# Fitting a helical minibinder to TsaC

The target is a TsaC protein from Bacillaceae, or possibly one domain of it. Its binding site combines an N-terminal loop with neighbouring helices.

Target sequence: MKYRHYAPNAPFYLVDGTREQIQQLVNERRNEGLKVGVMTTKENQEFYDADFVIACGERARLESVAEALYGTLRAFNQEDLDIIFGEVYPEQGVGQAIMNRLSKASGLQIIEK

Starting minibinder, 81 residues: MSEEERVIRALARIGRERIRRGEEKRLYRLFKRLEDAGIPVSELLGYYLDLMVYSDQEGDRELYEQVKRDMVRFLRDHERR

Predicted starting complex, target first:
């Protein structure tokens, strides 16, 4: 068992795109019969229509995202999901640390739109 | 064992040892000294997060809670900048 294992059990992809583009990916996967999770923030939580949507802190306060990061990634393991999409964050200050860990959690699986 | 695993295990030993000695602000002061020496915030936050994962997987609740408190304090200091 590795101490650096942040990855959820289901495949986790970061999406460098708008929330509308993320929702389109969600729709496409659900149309294929998959259960889809979304890792977002409180500001965008109500926008998404997916099988499981969880807010990882507040985008306006990136320190809150960092605080919740590990627990949020673990929360996906309690759900029966086939794929998970996550939002990206500015790579400045605390956001850089968040992105370094999310990139590890995704296994460098980043979708650019 | 990777070099990254060796670093985390060493930091965990330091944390446990300082807890046993009753030293306040154990890892926080070490990490502040590392920051002062030029280690990037992203790397230090990564060590905190890795230590949380490690201590959780080891079932070491005391270390986990101490690391979490130190990380929150560290993050609050950077909000004030």
């Amino acid at each position: 068992m590795k101490y650096r294992h942040y990855a959820p059990n289901a495949p986790f992809y970061l999406v460098d795109g708008t929330r509308e583009q993320i929702q389109q990916l969600v729709n496409e996967r659900r149309n294929e019969g998959l259960k889809v999770g979304v890792m977002t923030t409180k500001e965008n939580q109500e926008f998404y229509d997916a099988d499981f949507v969880i807010a990882c802190g507040e985008r306006a306060r990136l320190e809150s995202v960092a605080e919740a990061l590990y627990g949020t990634l673990r929360a996906f393991n309690q759900e029966d999901l086939d794929i998970i999409f996550g939002e990206v964050y500015p790579e400045q200050g605390v956001g850089q640390a968040i992105m370094n860990r999310l990139s590890k959690a995704s296994g460098l699986q980043i979708i650019e739109k | 064992m990777s070099e990254e695993e060796r670093v985390i295990r060493a930091l965990a030993r330091i944390g446990r040892e300082r807890i046993r000695r009753g030293e306040e602000k154990r890892l926080y002061r070490l990490f502040k000294r590392l920051e002062d020496a030029g280690i990037p915030v992203s790397e230090l936050l990564g060590y905190y997060l890795d230590l949380m994962v490690y201590s959780d997987q080891e079932g070491d609740r005391e270390l986990y809670e101490q690391v979490k408190r130190d990380m929150v304090r560290f993050l609050r200091d950077h909000e004030r900048r």

The target's loop presents Tyr3 and Tyr6, while its helices mix Ala66, Leu69, Tyr70, Val94 and Ala97 with charged residues such as Glu67 and Arg101. The binder approaches mainly through helices 3 and 4. Every edit is to the binder, and each variant is compared with its parent, the best design so far. However plausible they look, the structures and binding effects here are computed, not measured.

## The flanking helices

Changing leucine 75 to tyrosine puts the variant far behind in the prediction. On helix 4, Leu75 rests against target Glu63 and Val94. A larger ring with a polar tip may not fit there, though the variant has no reliable pose in which to check.

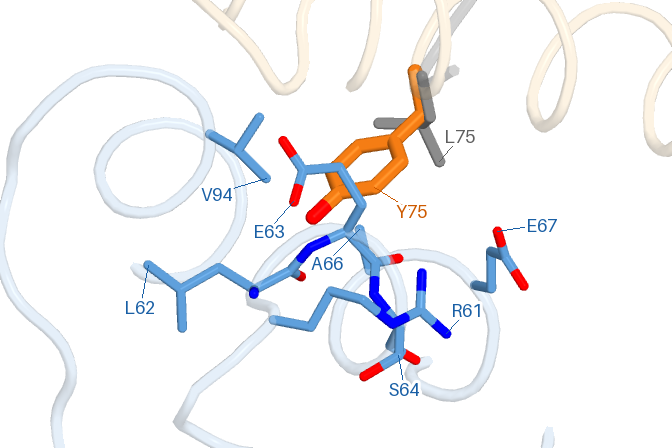
Leucine 75 to tyrosine, overlaid on the parent's pose near target Glu63 and Val94, with the old side chain gray, the new orange and target residues blue. Throughout, dashed lines are the polar contacts of just the one model drawn; only those that persist from model to model count as bonds in the text.

Glutamate 5 to lysine ranks about level with the parent, which stays. Glu5, on helix 1, lies against target Tyr3, whereas lysine only grazes target Lys2. The charge here seems to matter little in this parent.

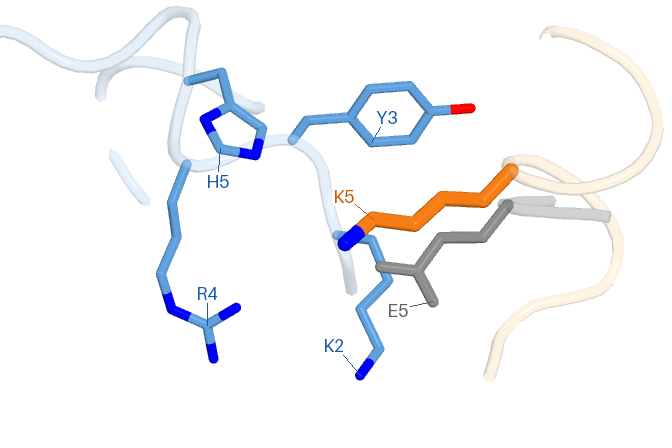
Glutamate 5 to lysine, beside target Lys2 and Tyr3.

## The middle of helix 3

Leucine 49 to valine, together with valine 53 to isoleucine, is predicted to weaken binding greatly. In the parent, Leu49 meets target Tyr6 and Arg101, and Val53 sits among target Tyr3, Tyr6 and Tyr70. The variant cannot be placed confidently. Both edits preserve hydrophobicity, which points to shape, but this pair cannot apportion the blame.

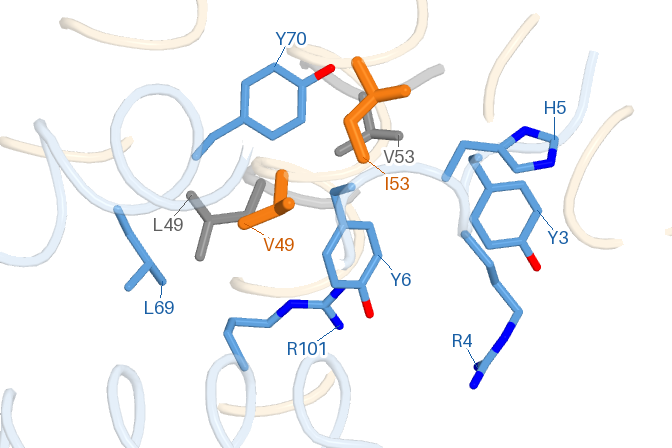
Leucine 49 to valine and valine 53 to isoleucine, with target Tyr3, Tyr6, Tyr70 and Arg101.

Valine 53 to tryptophan ranks worse. Valine's contacts with the target tyrosines give way to an uncertain pose. An indole might seem suited to aromatic neighbours, but it may be too bulky for this space.

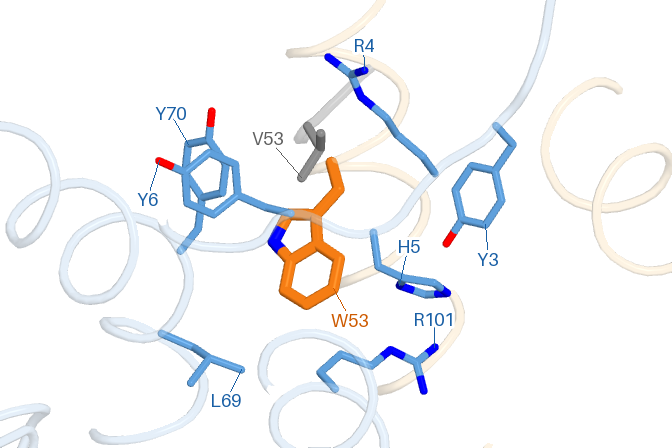
Valine 53 to tryptophan, among target Tyr3, Tyr6 and Tyr70.

With leucine 49 to glutamate, the variant is far less likely to bind, by the model. No dependable pose emerges. Although target Arg101 could pair with an acid, the cost of losing leucine's packing and partly burying a charge probably dominates.

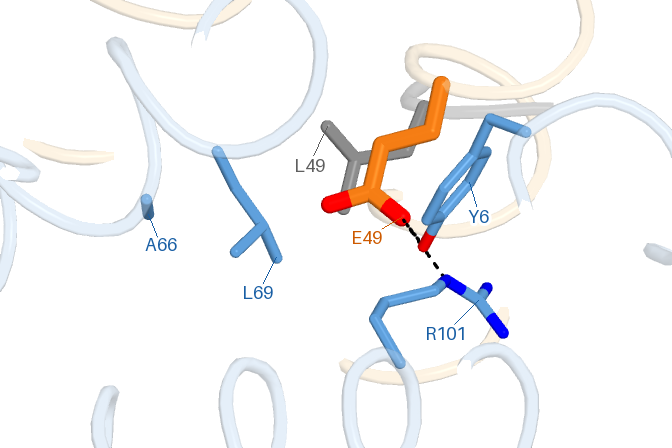
Leucine 49 to glutamate, near target Tyr6, Leu69 and Arg101.

## Across the face of helices 3 and 4

Combining valine 53 to alanine with tyrosine 64 to leucine is predicted to diminish binding. Both original residues touch target Tyr70, from helices 3 and 4 respectively. Smaller side chains may leave that ring poorly covered, but the pose is uncertain and the two effects cannot be separated.

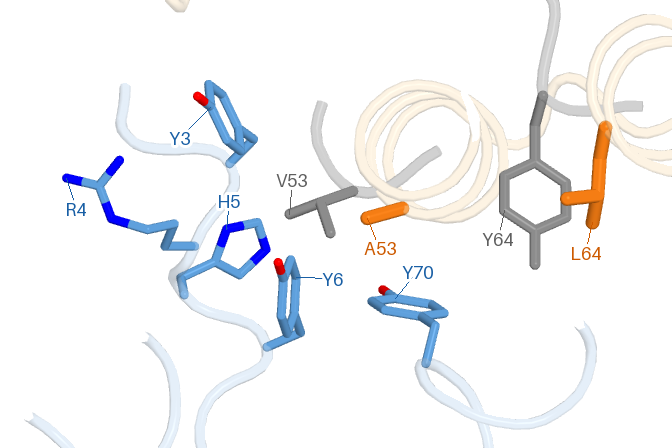
Valine 53 to alanine and tyrosine 64 to leucine, with target Tyr3, Tyr6 and Tyr70.

Methionine 71 to lysine ranks far worse. Met71, on helix 4, only brushes target Ala66 and Glu67, yet the variant has no convincing placement. Such slight contacts do not explain so large a loss.

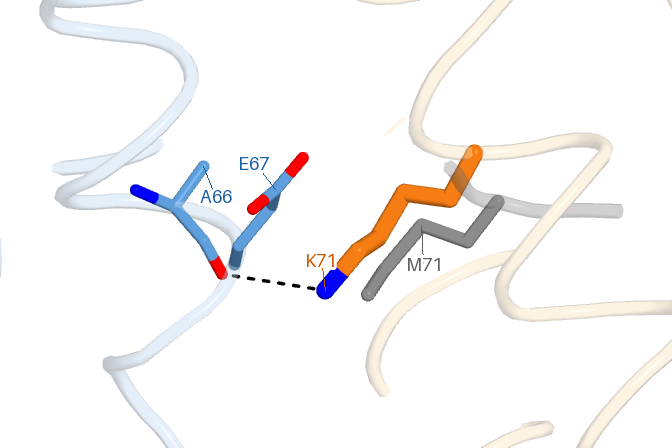
Methionine 71 to lysine, near target Ala66 and Glu67.

Methionine 71 to leucine also comes out far behind in the prediction, again with an unresolved pose. Leucine is uncharged, so charge alone cannot account for this position's sensitivity. Perhaps it needs a chain that is both nonpolar and unbranched.

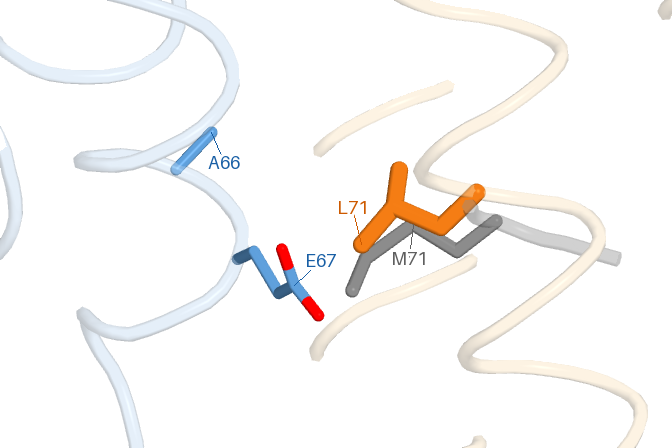
Methionine 71 to leucine, near target Ala66 and Glu67.

Glutamine 57 to glutamate, paired with tyrosine 64 to leucine, is predicted to weaken binding. The parent sets Gln57, on helix 3, against target Tyr3 and Tyr64 against target Tyr70; the variant's contacts are uncertain. Both pairs containing Leu64 fall behind, but neither isolates it.

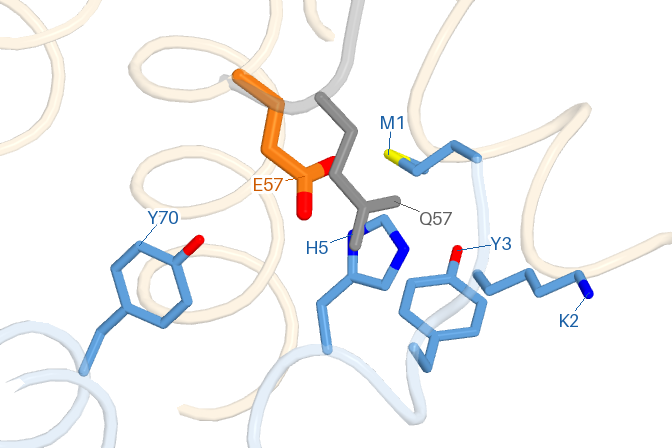
Glutamine 57 to glutamate, with target Met1, Tyr3 and Tyr70.

Leucine 49 to valine, on its own, ranks far worse and yields no trustworthy pose. Valine is shorter and less favourable in a helix, and may fail to reach target Tyr6 and Arg101. This edit alone could account for the earlier loss alongside Ile53.

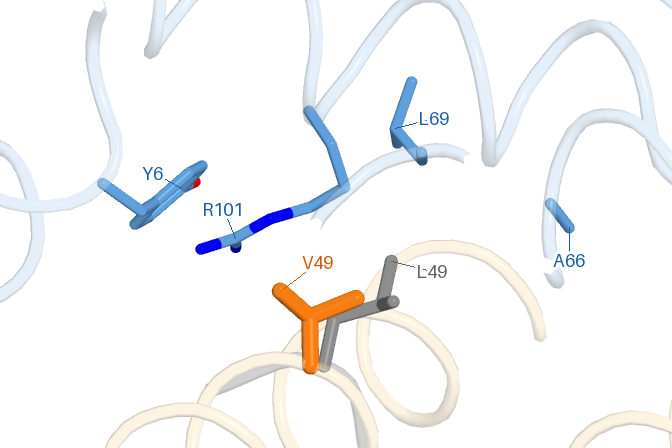
Leucine 49 to valine, near target Tyr6, Leu69 and Arg101.

Tyrosine 47 to leucine with valine 53 to glutamate is predicted to boost binding greatly, and both helix 3 edits pass into the new parent. Tyr47 only skims target Arg101, and Leu47 makes no lasting contact. Glu53 keeps the packing against target Tyr3 and Tyr70, while adding a hydrogen bond to the target's Tyr6 backbone and a salt bridge to Arg101. Its methylenes suit the rings and its carboxylate suits the polar groups, making it the likelier contributor, though neither edit is tested alone.

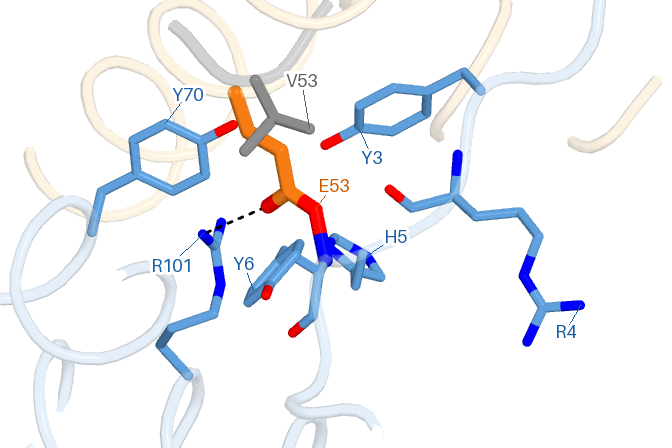
Valine 53 to glutamate, with target Tyr3, Tyr6, Tyr70 and Arg101.

Leucine 49 to phenylalanine comes out ahead in the prediction and is carried forward. In the Glu53 parent, Leu49 scarcely reaches target Ala66, Leu69 and Arg101. Phenylalanine settles against all of them and target Ala97 as well, apparently filling a largely nonpolar hollow.

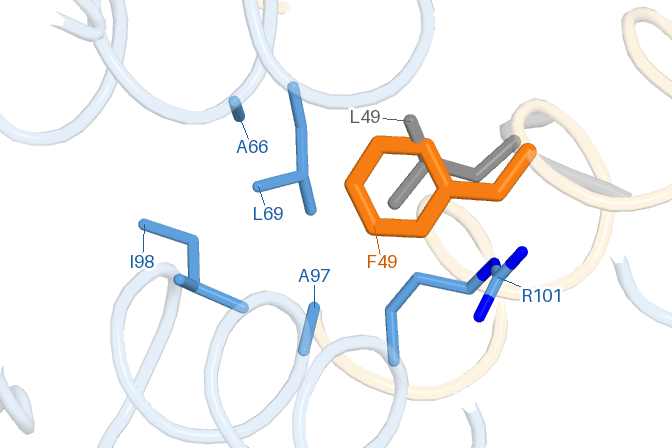
Leucine 49 to phenylalanine, among target Ala66, Leu69, Ala97 and Arg101.

Methionine 71 to lysine, repeated in this parent, leaves the variant less likely to bind, by the model. In place of methionine's light touch, lysine donates a hydrogen bond to the backbone of target Ala66. That bond may not repay the cost of drawing a charged group out of water.

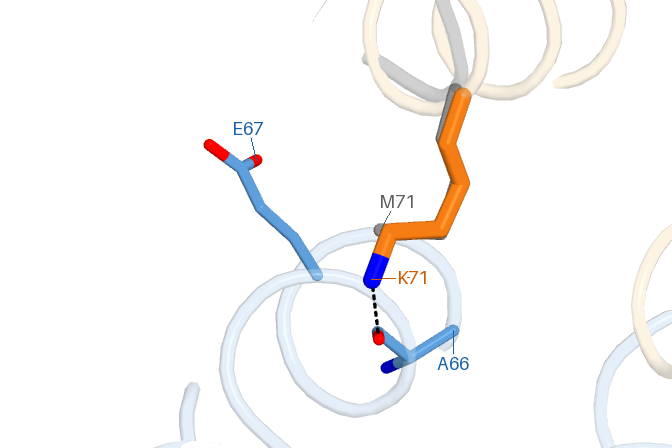
Methionine 71 to lysine, beside target Ala66 and Glu67.

## The contact face and its surroundings

Arginine 73 to glutamate leaves predicted binding essentially unchanged and is not kept. Neither side chain at this helix 4 position engages the target steadily, which fits its tolerance of a charge reversal.

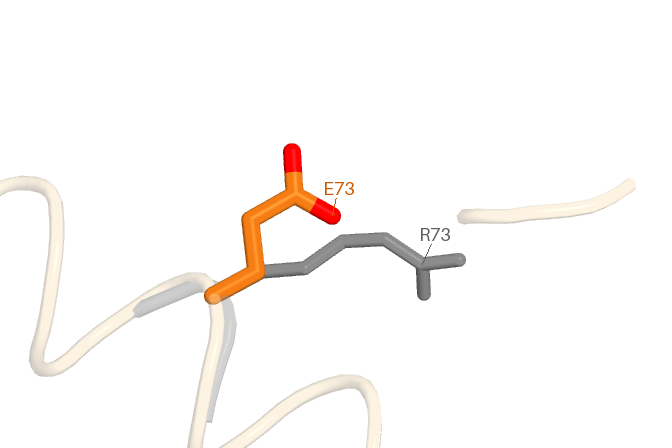
Arginine 73 to glutamate, with no target residue close enough to draw.

Leucine 45 to methionine is predicted to diminish binding sharply. On helix 3, Leu45 covers target Val94 and Ala97, but methionine retains only Ala97. Binder Phe49 also loses target Ala97, and Glu53 loses its backbone hydrogen bond, even as helix 4 gains contacts. Leucine's branched shape may keep helix 3 properly seated.

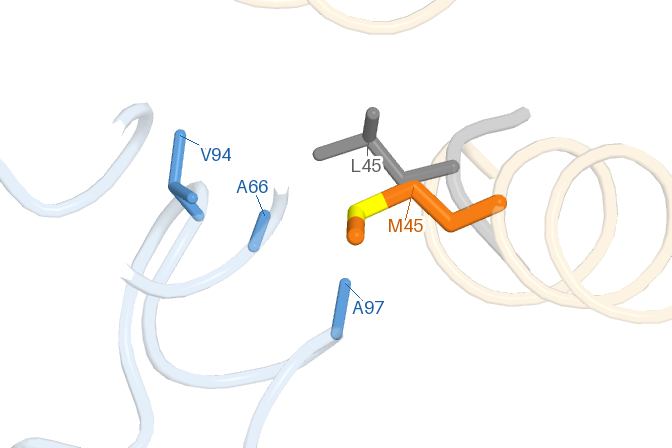
Leucine 45 to methionine, near target Ala66, Val94 and Ala97.

Arginine 18 to leucine ranks better, and this variant becomes the parent. Neither residue holds a contact with the target from this helix 1 position. Elsewhere, binder Glu5 gains a hydrogen bond to the target's Tyr3 backbone, while binder Arg76 loses both an unfavourable approach to target Arg61 and a salt bridge to target Glu67. An effect on the binder's own fold is possible, but the contacts do not settle the cause.

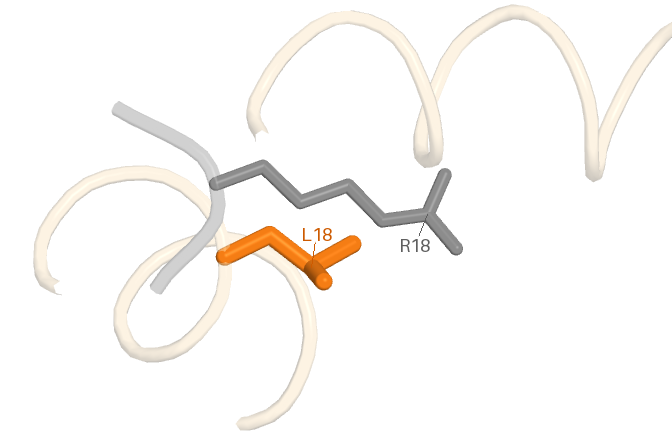
Arginine 18 to leucine, with no target residue within drawing distance.

Glutamate 53 to lysine falls far behind in the prediction. Lysine forms hydrogen bonds to the backbone of target Lys2, Tyr3 and His5, but gives up glutamate's bond to Tyr6 and its salt bridge to Arg101. Binder Asp50 pairs with that arginine instead, apparently without making up the loss. This suggests that an acid at position 53 is worth more than the replacement bonds.

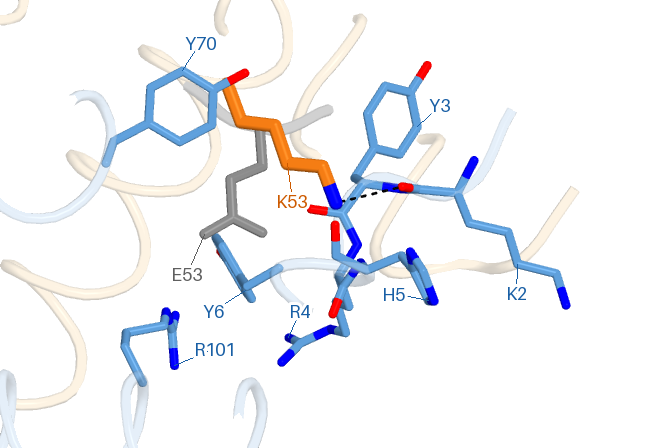
Glutamate 53 to lysine, with target Lys2, Tyr3, His5, Tyr6 and Arg101.

Valine 7 to threonine plus arginine 61 to glutamate ranks much the same, so the parent stands. These binder positions, on helices 1 and 4, have no persistent target contact before or after the edits.

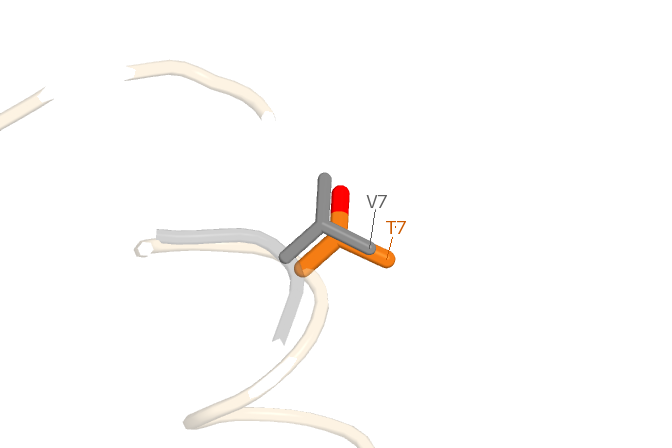
Valine 7 to threonine, with no target residue near enough to show.

Phenylalanine 49 to leucine is predicted to weaken binding greatly. The ring's packing against target Ala66, Leu69, Ala97 and Arg101 dwindles to glancing contact. This reversal supports the idea that the hollow needs the larger side chain.

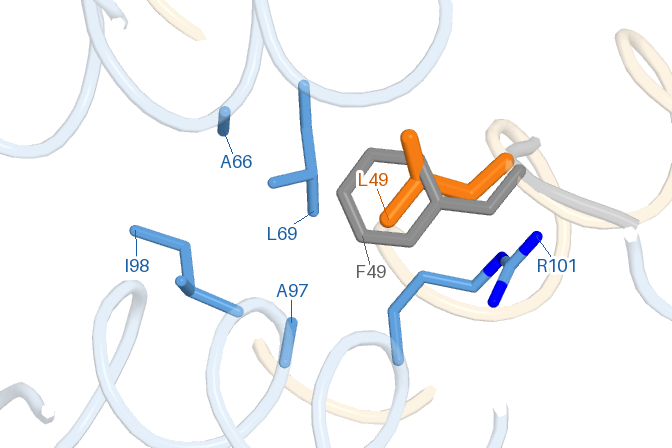
Phenylalanine 49 to leucine, among target Ala66, Leu69, Ala97 and Arg101.

## The whole interface

The best design carries arginine 18 to leucine, tyrosine 47 to leucine, leucine 49 to phenylalanine and valine 53 to glutamate. It ranks far better than the start, with a confidently predicted interface.

Final sequence: MSEEERVIRALARIGRELIRRGEEKRLYRLFKRLEDAGIPVSELLGLYFDLMEYSDQEGDRELYEQVKRDMVRFLRDHERR

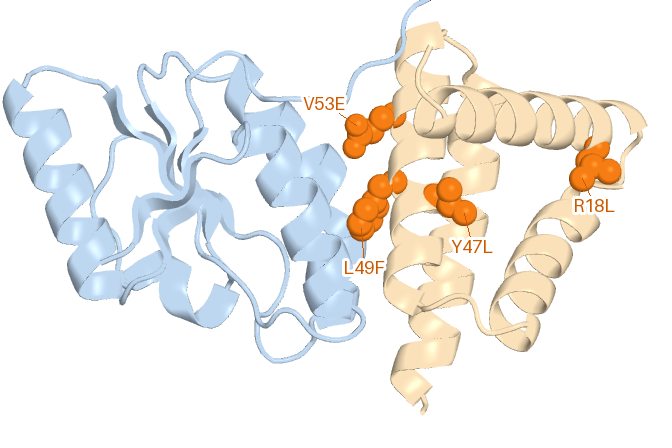
The final complex, with the target pale blue, the binder pale orange and side chains that differ from the start as orange spheres.

The predictions favor a binder anchored along helix 3: leucine at 45 against target Val94 and Ala97, phenylalanine at 49 in the hollow by target Ala66 and Leu69, and glutamate at 53 linking target Arg101 to the Tyr6 backbone. Around these, binder Asp50 hydrogen-bonds to target Tyr3 and His5, and binder Asp56 engages target Tyr70 and Arg74, though neither aspartate is tested by an edit.

On helix 4, the predictions favor keeping methionine at 71, leucine at 75 and, less certainly, tyrosine at 64. Leucine at 18 appears to help indirectly, while the contribution of Leu47 is unknown. The choices to avoid are smaller or acidic side chains at 49, tryptophan or lysine at 53, tyrosine at 75 and lysine at 71. Even exchanging leucine and methionine at 45 or 71 is predicted to be costly, which suggests that this surface selects for side-chain shape as well as hydrophobicity.